Researcher: The target is an HPr domain-containing protein from Paenibacillus, and the binder is a 92-residue minibinder.

Target sequence: MRVHEFIVQSDYDQQELIQISNLASSFISQIIITYTDPNDNEHVIDVKSLLGMILQPINAGTRIRLSTRGKDELEALETLIDCFSRVQGLEAEH

Starting design: QNAHWGTLKGVREILREVYLEVAGDPKATAEATRQANKRADEFRDRLRALGVSASEDEPFGFPSEEARRAAEALYRLMIRLFRILVRQLLAQ

A model of the two together, with the target as the first chain:
Amino acid sequence: MRVHEFIVQSDYDQQELIQISNLASSFISQIIITYTDPNDNEHVIDVKSLLGMILQPINAGTRIRLSTRGKDELEALETLIDCFSRVQGLEAEH
Amino acid sequence: QNAHWGTLKGVREILREVYLEVAGDPKATAEATRQANKRADEFRDRLRALGVSASEDEPFGFPSEEARRAAEALYRLMIRLFRILVRQLLAQ
């Protein structure tokens, strides 16, 4: 299992969330995001789930944990970190 | 077409048809089926979280009018998002 934590720098739009979910679906590994809301409730999102990604939007400032488990877990983690950080790159360009 | 979404079999068929419509290729049946079934399974799980009795061939059993409205809203959202997903898959 591979794990990476980061703080979301800006909101993702629907197109970006669908793109992330499609990319995640190309990997064999299980791919999840977890975060704890202000009420200490843990939320688990399957990144391969279209409705999961859209119905539980990840807002700027949220600390999330991206986890991958499976045969291609390292490649999946590295690819998805890059995909999520495209928004961070846009944020850096301000 | 709303009458068809009242069973999981109907939802799978509608999603498959949406895939083939966006693809513009009636020979993409295997991928359309795989994608339709994946999203229908996610929809099924969301319905069950609302307390809906969701089965392949029987009409959905709603525990309340609120659950029925939520399920319909979820279905309409899923169809809209699925069109976007398929366009992205086919673009690469």
């Amino acid at each position: 299992m591979r794990v990476h934590e980061f703080i979301v720098q800006s909101d993702y739009d629907q197109q970006e969330l669908i793109q992330i979910s499609n990319l995640a679906s190309s990997f064999i590994s299980q791919i999840i995001i977890t975060y704890t809301d202000p009420n200490d409730n843990e939320h688990v999102i399957d990144v391969k789930s279209l409705l999961g990604m859209i119905l539980q939007p990840i807002n700027a400032g949220t600390r999330i944990r991206l986890s991958t488990r499976g045969k291609d877990e390292l490649e999946a983690l590295e690819t998805l970190i890059d995909c999520f950080s495209r928004v961070q790159g846009l944020e850096a360009e301000h | 077409q709303n009458a068809h979404w009242g069973t999981l079999k109907g939802v799978r068929e509608i999603l498959r048809e949406v895939y083939l419509e966006v693809a513009g290729d009636p020979k993409a049946t295997a991928e359309a089926t795989r994608q339709a079934n994946k999203r229908a399974d996610e929809f099924r799980d969301r319905l069950r979280a609302l307390g809906v009795s969701a089965s392949e061939d029987e009409p959905f059993g709603f525990p309340s009018e609120e659950a029925r409205r939520a399920a319909e809203a979820l279905y309409r959202l899923m169809i809209r998002l699925f069109r976007i997903l398929v366009r992205q898959l086919l673009a690469q």

How does this design sit?

Modeller: Its second and third helices lie against a mostly helical surface. From helix 3, Leu74, Met78, Leu81, Ile84 and Leu85 cover a hydrophobic patch formed by target Ile18, Leu50, Leu51, Ile54 and Leu55. Binder Gln88 hydrogen-bonds to target Gln15 and Gln19, and binder Leu89 rests against target Asn22. From helix 2, Arg39 and Glu42 hydrogen-bond to the target's Lys48 to Leu50 stretch, where a loop enters a helix. These structures, like every gain, loss or unchanged result that follows, are computational estimates rather than measurements.

Researcher: What happens with the binder substitutions lysine 38 to arginine, glutamate 56 to aspartate and leucine 85 to lysine?

Modeller: The variant ranks lower than the starting design, which remains the parent sequence. Binder Leu85 lies against target Ile18, Asn22 and Leu50, while the other two positions make little or no contact. Adding charge at 85 may be costly in this setting, but the variant has no reliable placement to show it.

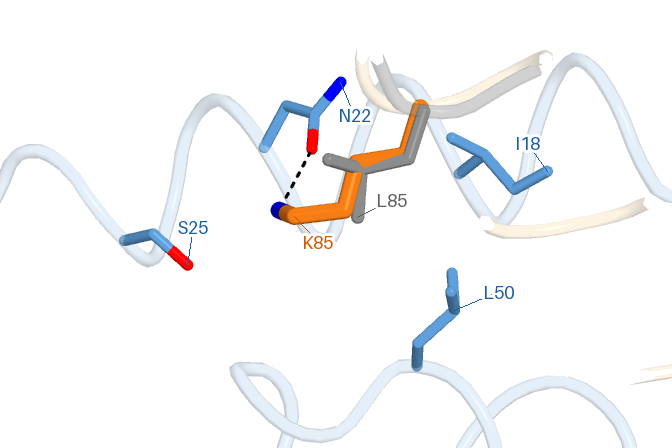
Leucine 85 to lysine near target Ile18, Asn22 and Leu50, with the old side chain gray, the new one orange and target residues blue. In every panel, a dashed line is a polar contact in that particular model; only those that persist from model to model count as bonds in the text.

Researcher: And arginine 46 to lysine, methionine 78 to tyrosine and leucine 89 to tyrosine?

Modeller: That scores far below the parent sequence. Binder Arg46 and Met78 both meet target Leu51, and binder Leu89 meets target Asn22. Rigid aromatic rings may fit these sites poorly, though the new contacts are uncertain and no substitution is isolated.

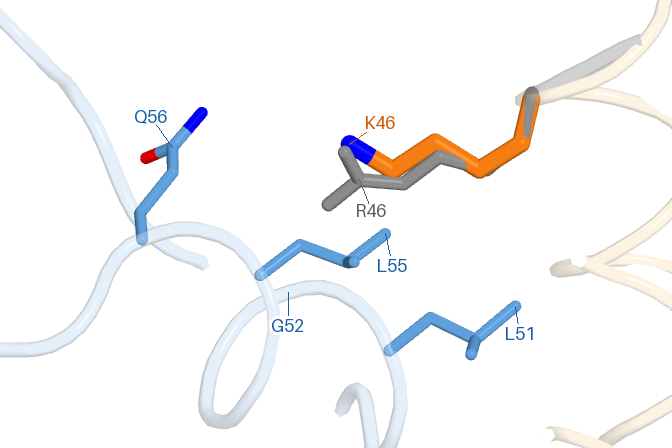
Arginine 46 to lysine near target Leu51 and Leu55, with the variant overlaid on the parent's pose.

Researcher: How about leucine 81 to methionine with phenylalanine 82 to asparagine?

Modeller: Predicted binding is much weaker. Binder Leu81 sits centrally, against target Ile18, Leu50 and Ile54, while binder Phe82 only grazes target Leu50. No dependable pose emerges, but losing leucine's branched shape or the neighbouring hydrophobic ring could loosen the packing.

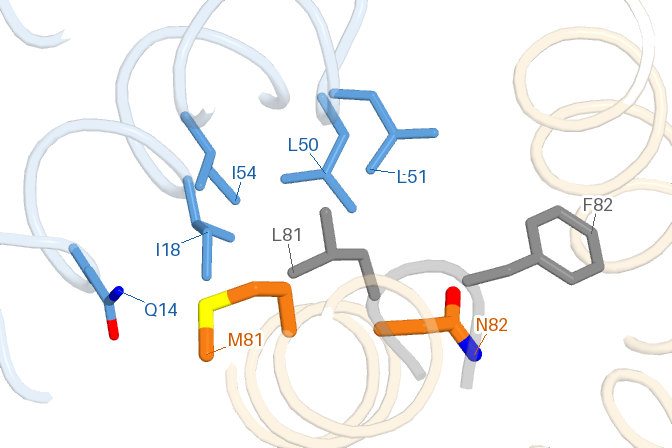
Leucine 81 to methionine and phenylalanine 82 to asparagine, near target Ile18, Leu50 and Ile54.

Researcher: What of lysine 38 to aspartate, isoleucine 84 to glutamine and leucine 89 to tyrosine?

Modeller: The predicted effect is negative. A polar amide replaces the isoleucine touching target Ile18, a ring replaces the leucine at target Asn22, and the charge near target Lys48 reverses. With the variant's placement uncertain, any of these could contribute.

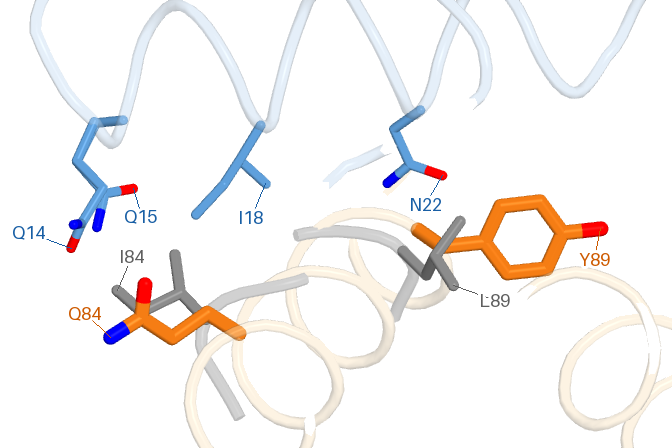
Isoleucine 84 to glutamine and leucine 89 to tyrosine, near target Gln15, Ile18 and Asn22.

Researcher: And leucine 77 to tyrosine with leucine 85 to phenylalanine?

Modeller: This trial ranks far lower. Binder Leu77 skims target Leu51, Ile54 and Leu55, and binder Leu85 already fits against the patch. Larger rings might crowd helix 3 away, although there is no trustworthy pose to confirm that.

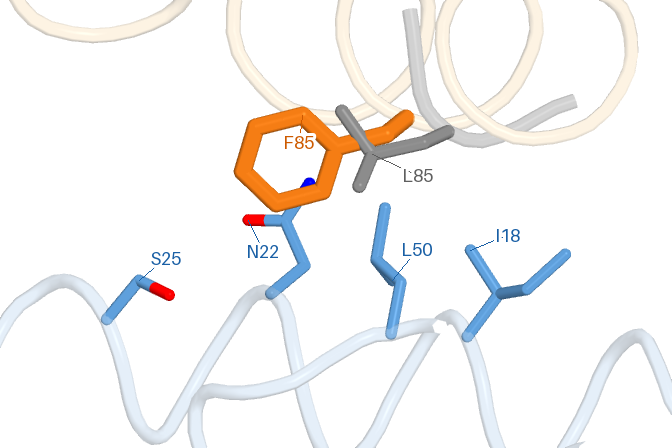
Leucine 85 to phenylalanine beside target Ile18, Asn22 and Leu50.

Researcher: What do glutamate 42 to tyrosine and glutamine 88 to asparagine do?

Modeller: They make predicted binding much weaker. Binder Glu42 hydrogen-bonds to target Ser49 and the Leu50 backbone, while binder Gln88 reaches the backbone of target Gln15 and Gln19. The new geometry is unresolved, but tyrosine may be too bulky for those bonds, or asparagine too short.

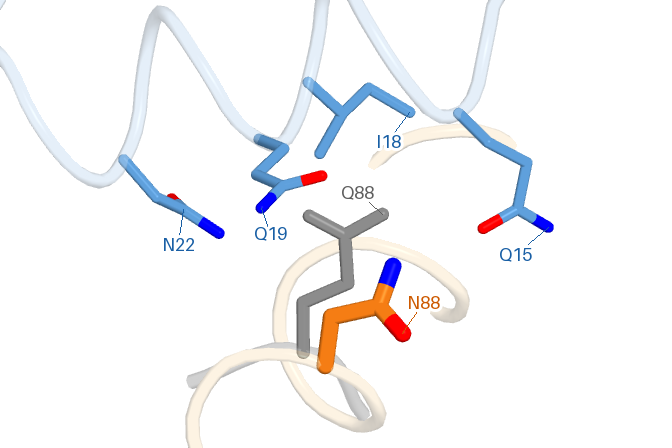
Glutamine 88 to asparagine near target Gln15 and Gln19, overlaid on the parent's pose.

Researcher: How about arginine 46 to glutamine with alanine 70 to arginine?

Modeller: The predicted effect is positive, and this becomes the parent sequence. Binder Gln46 keeps arginine's contacts with target Leu51 and Leu55, while binder Arg70, like the alanine, makes no consistent contact. Elsewhere, binder Lys38 gains a hydrogen bond to the backbone of target Lys48. A neutral side chain may suit those leucines better, but either substitution could be responsible.

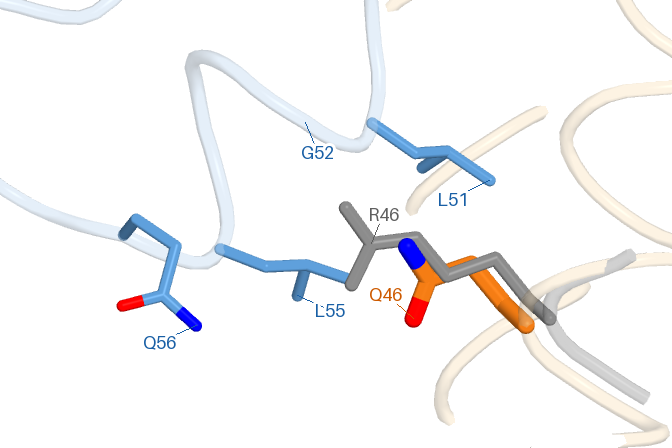
Arginine 46 to glutamine beside target Leu51 and Leu55.

Researcher: From that parent, what about histidine 4 to aspartate and leucine 85 to lysine?

Modeller: The pair scores far below it. Binder His4 lies in a loop without steady target contact, so suspicion falls on losing the leucine against target Ile18 and Leu50 in this setting. That remains an inference, since the variant cannot be placed reliably.

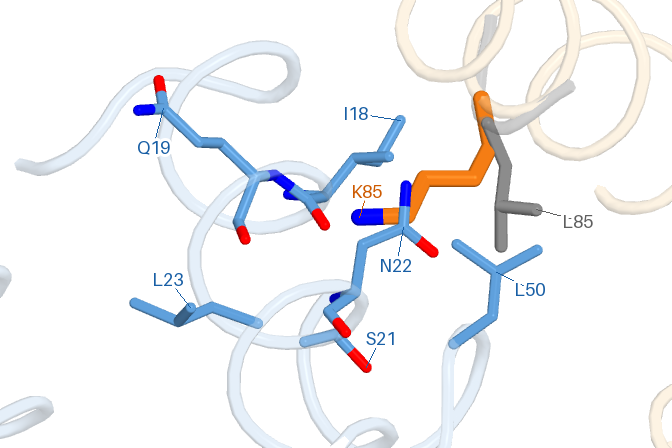
Leucine 85 to lysine near target Ile18, Asn22 and Leu50, overlaid on the parent's pose.

Researcher: And arginine 80 to threonine with leucine 89 to glutamine?

Modeller: The predicted effect is strongly negative. In this parent, binder Arg80 hydrogen-bonds to target Gln14, a contact the shorter threonine loses. Binder Gln89 only brushes target Asn22. The bonds from binder Lys38 to target Lys48 and from the binder's Leu85 backbone to target Asn22 also disappear, as does binder Leu81's contact with target Gln14, suggesting a wider loosening.

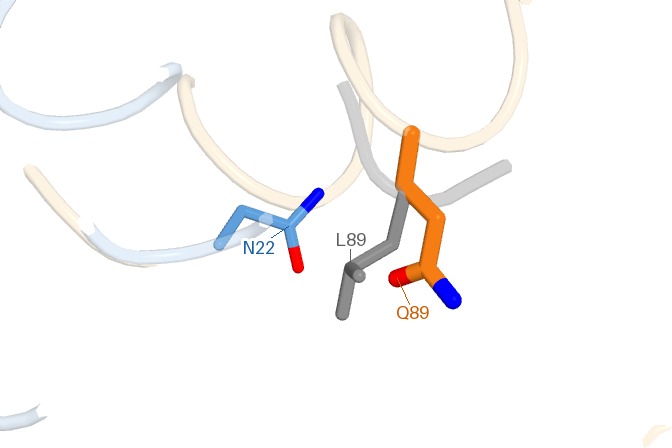
Leucine 89 to glutamine beside target Asn22.

Researcher: What about just lysine 38 to arginine and leucine 85 to lysine?

Modeller: It ranks far lower. This alters both the lysine bonded to the target's Lys48 backbone and the leucine covering target Leu50. The variant has no clear binding arrangement, so the contacts cannot apportion the loss.

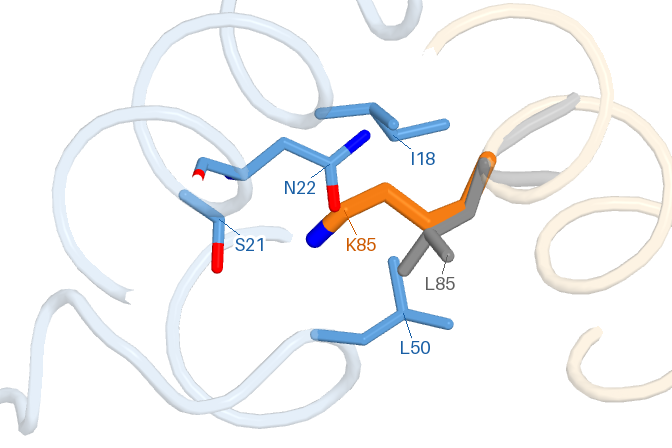
Leucine 85 to lysine near target Ile18, Ser21, Asn22 and Leu50, overlaid on the parent's pose.

Researcher: How do arginine 39 to serine, glutamate 42 to asparagine and methionine 78 to valine fare?

Modeller: They score far below the parent sequence. The original side chains together engage target Lys48 through Leu51, by hydrogen bonds and hydrophobic contact. Every replacement is shorter and may fail to reach, though their positions are uncertain.

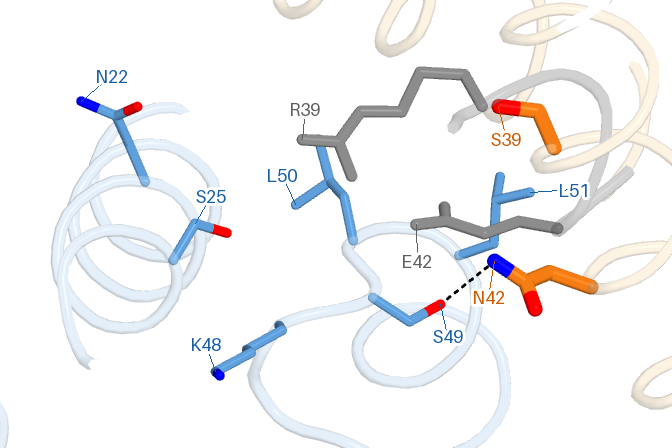
Glutamate 42 to asparagine and arginine 39 to serine, near target Lys48, Ser49 and Leu50.

Researcher: And phenylalanine 43 to serine with phenylalanine 82 to lysine?

Modeller: Much weaker binding is predicted. Binder Phe43 lies against target Leu51, and binder Phe82 lightly touches target Leu50. Polar replacements could cost that cover or disturb packing between the binder's own helices. There is no reliable pose to distinguish the two.

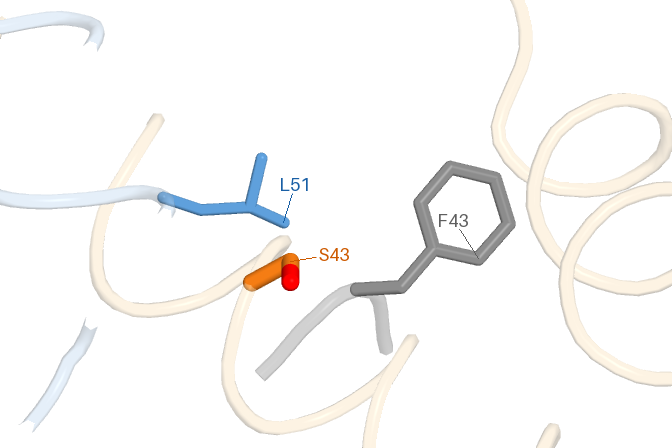
Phenylalanine 43 to serine beside target Leu51.

Researcher: What follows from arginine 39 to threonine and isoleucine 84 to serine?

Modeller: The design ranks lower. Binder Thr39 loses arginine's bond to the target's Lys48 backbone and its contact with target Leu50, only grazing target Leu51. Binder Ser84 scarcely reaches target Ile18, which also loses binder Leu81. Binder Glu42 gains contact with target Leu51, but the small polar replacements seem to leave the patch less covered.

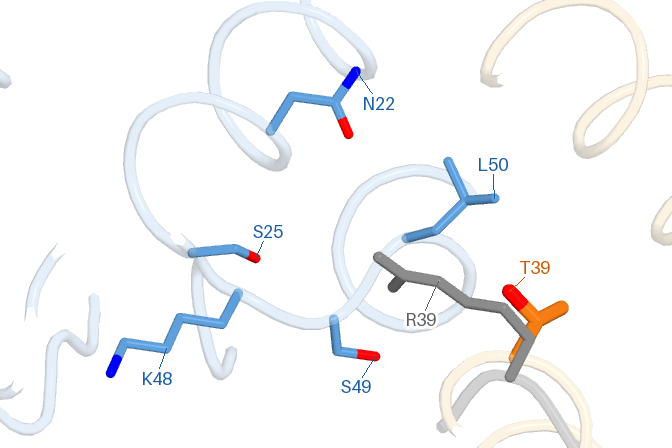
Arginine 39 to threonine near target Lys48, Ser49 and Leu50.

Researcher: And methionine 78 to arginine with leucine 85 to alanine?

Modeller: This trial scores far below the parent sequence. Binder Met78 covers target Leu51, and binder Leu85 meets target Ile18, Asn22 and Leu50. Arginine may push a charge into the hydrophobic patch while alanine leaves a gap, though the variant's contacts are uncertain.

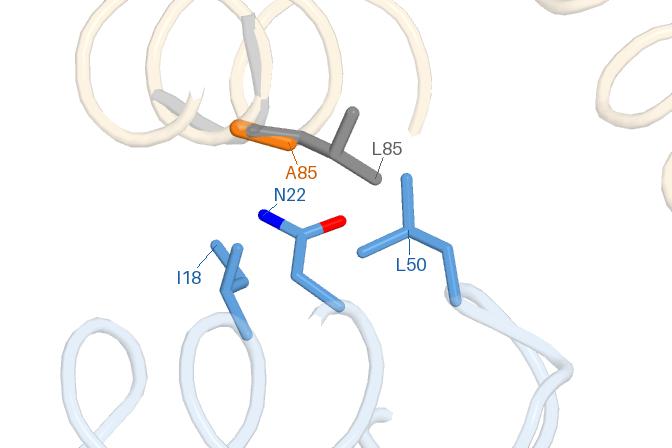
Leucine 85 to alanine near target Ile18, Asn22 and Leu50, overlaid on the parent's pose.

Researcher: What about arginine 39 to leucine, alanine 67 to glutamine and leucine 85 to lysine?

Modeller: Predicted binding is stronger, and all three enter the parent sequence. Binder Leu39 gives up the bond to target Lys48 but lies against both target Leu50 and Leu51. Binder Lys85 loses target Leu50, keeps target Ile18 and the backbone bond to target Asn22, and adds a side-chain hydrogen bond to that asparagine. Binder Gln67 makes no steady contact. Target Leu51 gains binder Glu42 and loses binder Leu74.

Researcher: Why would binder Lys85 fare differently here?

Modeller: The earlier Lys85 variants all retain binder Arg39, and both positions originally meet target Leu50. Leucine at 39 may remove repulsion between nearby positive charges while supplying hydrophobic cover. No trial isolates that explanation.

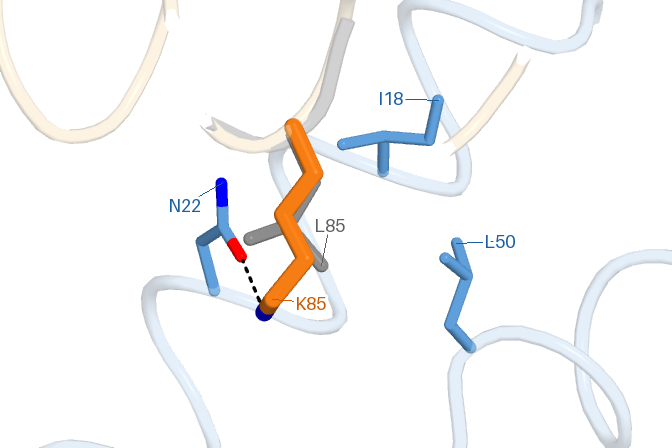
Leucine 85 to lysine beside target Ile18, Asn22 and Leu50.

Researcher: From that parent, how about leucine 77 to tryptophan with methionine 78 to tyrosine?

Modeller: The predicted effect is strongly negative. Binder Leu77 only skims target Gln14, Ile54 and Leu55, while binder Met78 rests on target Leu51. Adjacent bulky rings may prevent helix 3 from settling, but no dependable pose shows this.

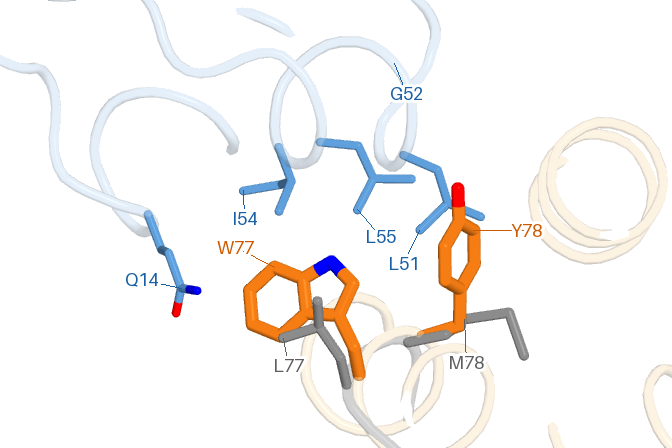
Leucine 77 to tryptophan and methionine 78 to tyrosine near target Leu51, Ile54 and Leu55, overlaid on the parent's pose.

Researcher: And glutamate 42 to histidine, leucine 74 to valine and leucine 89 to histidine?

Modeller: That ranks far lower. Binder Glu42 now bonds to target Ser49 and the backbone of target Leu50 and Leu51, a network histidine may not reproduce. The replaced leucines touch target Leu55 and Asn22, respectively, so packing could suffer too. The new arrangement is unresolved.

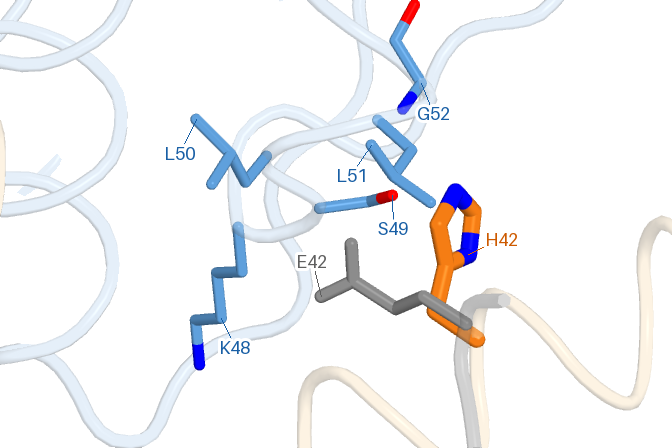
Glutamate 42 to histidine near target Ser49, Leu50 and Leu51, overlaid on the parent's pose.

Researcher: What of glutamate 42 to glutamine, glutamine 46 to tyrosine and arginine 80 to serine?

Modeller: Predicted binding is weaker. Binder Gln42 keeps glutamate's contacts, and binder Tyr46 still meets target Leu51 and Leu55. Binder Ser80 loses the bond to target Gln14, which may explain the drop, although removing the charge at 42 or adding bulk at 46 could also matter.

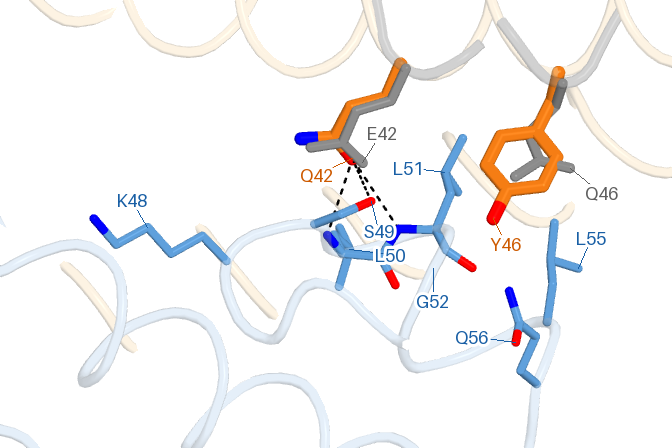
Glutamate 42 to glutamine and glutamine 46 to tyrosine, near target Ser49, Leu50, Leu51 and Leu55.

Researcher: Which design ranks highest overall?

Modeller: The one carrying arginine 39 to leucine, arginine 46 to glutamine, alanine 67 to glutamine, alanine 70 to arginine and leucine 85 to lysine. It scores far above the start, and its interface is predicted with confidence.

Final design: QNAHWGTLKGVREILREVYLEVAGDPKATAEATRQANKLADEFRDQLRALGVSASEDEPFGFPSEEQRRRAEALYRLMIRLFRIKVRQLLAQ

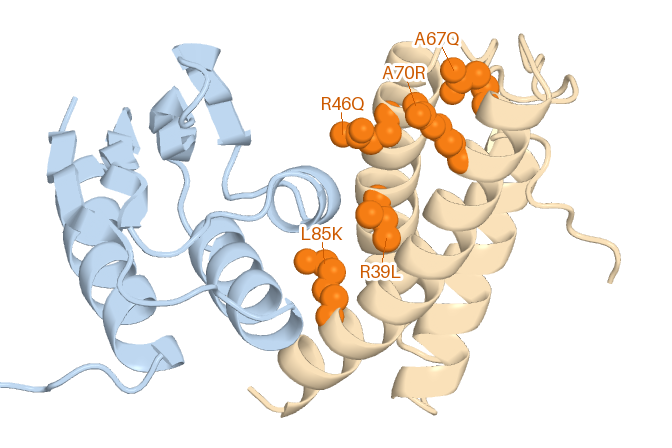
The final complex, with the target pale blue, the binder pale orange and side chains that differ from the start as orange spheres.

Researcher: What does this target want from a binder?

Modeller: The predictions favor a hydrophobic centre of moderately sized side chains: binder Leu39, Leu74, Met78, Leu81 and Ile84 over target Ile18, Leu50, Leu51, Ile54 and Leu55, flanked by binder Gln46 and Leu89. Around it, they favor polar side chains long enough to form hydrogen bonds. Binder Glu42 meets the start of the target helix at Ser49 to Leu51, while binder Lys38, Arg80 and Gln88 reach target Lys48, Gln14 and the Gln15 and Gln19 pair, respectively. Binder Lys85 bonds to target Asn22, but is favored only in the variant that also has Leu39.

They disfavor variants with aromatic rings at binder 42, 77, 78, 85 or 89, polar replacements for binder Phe43, Phe82 or Ile84, or shorter side chains at 42, 80 or 88. Because those substitutions come in combinations, each individual preference remains an inference.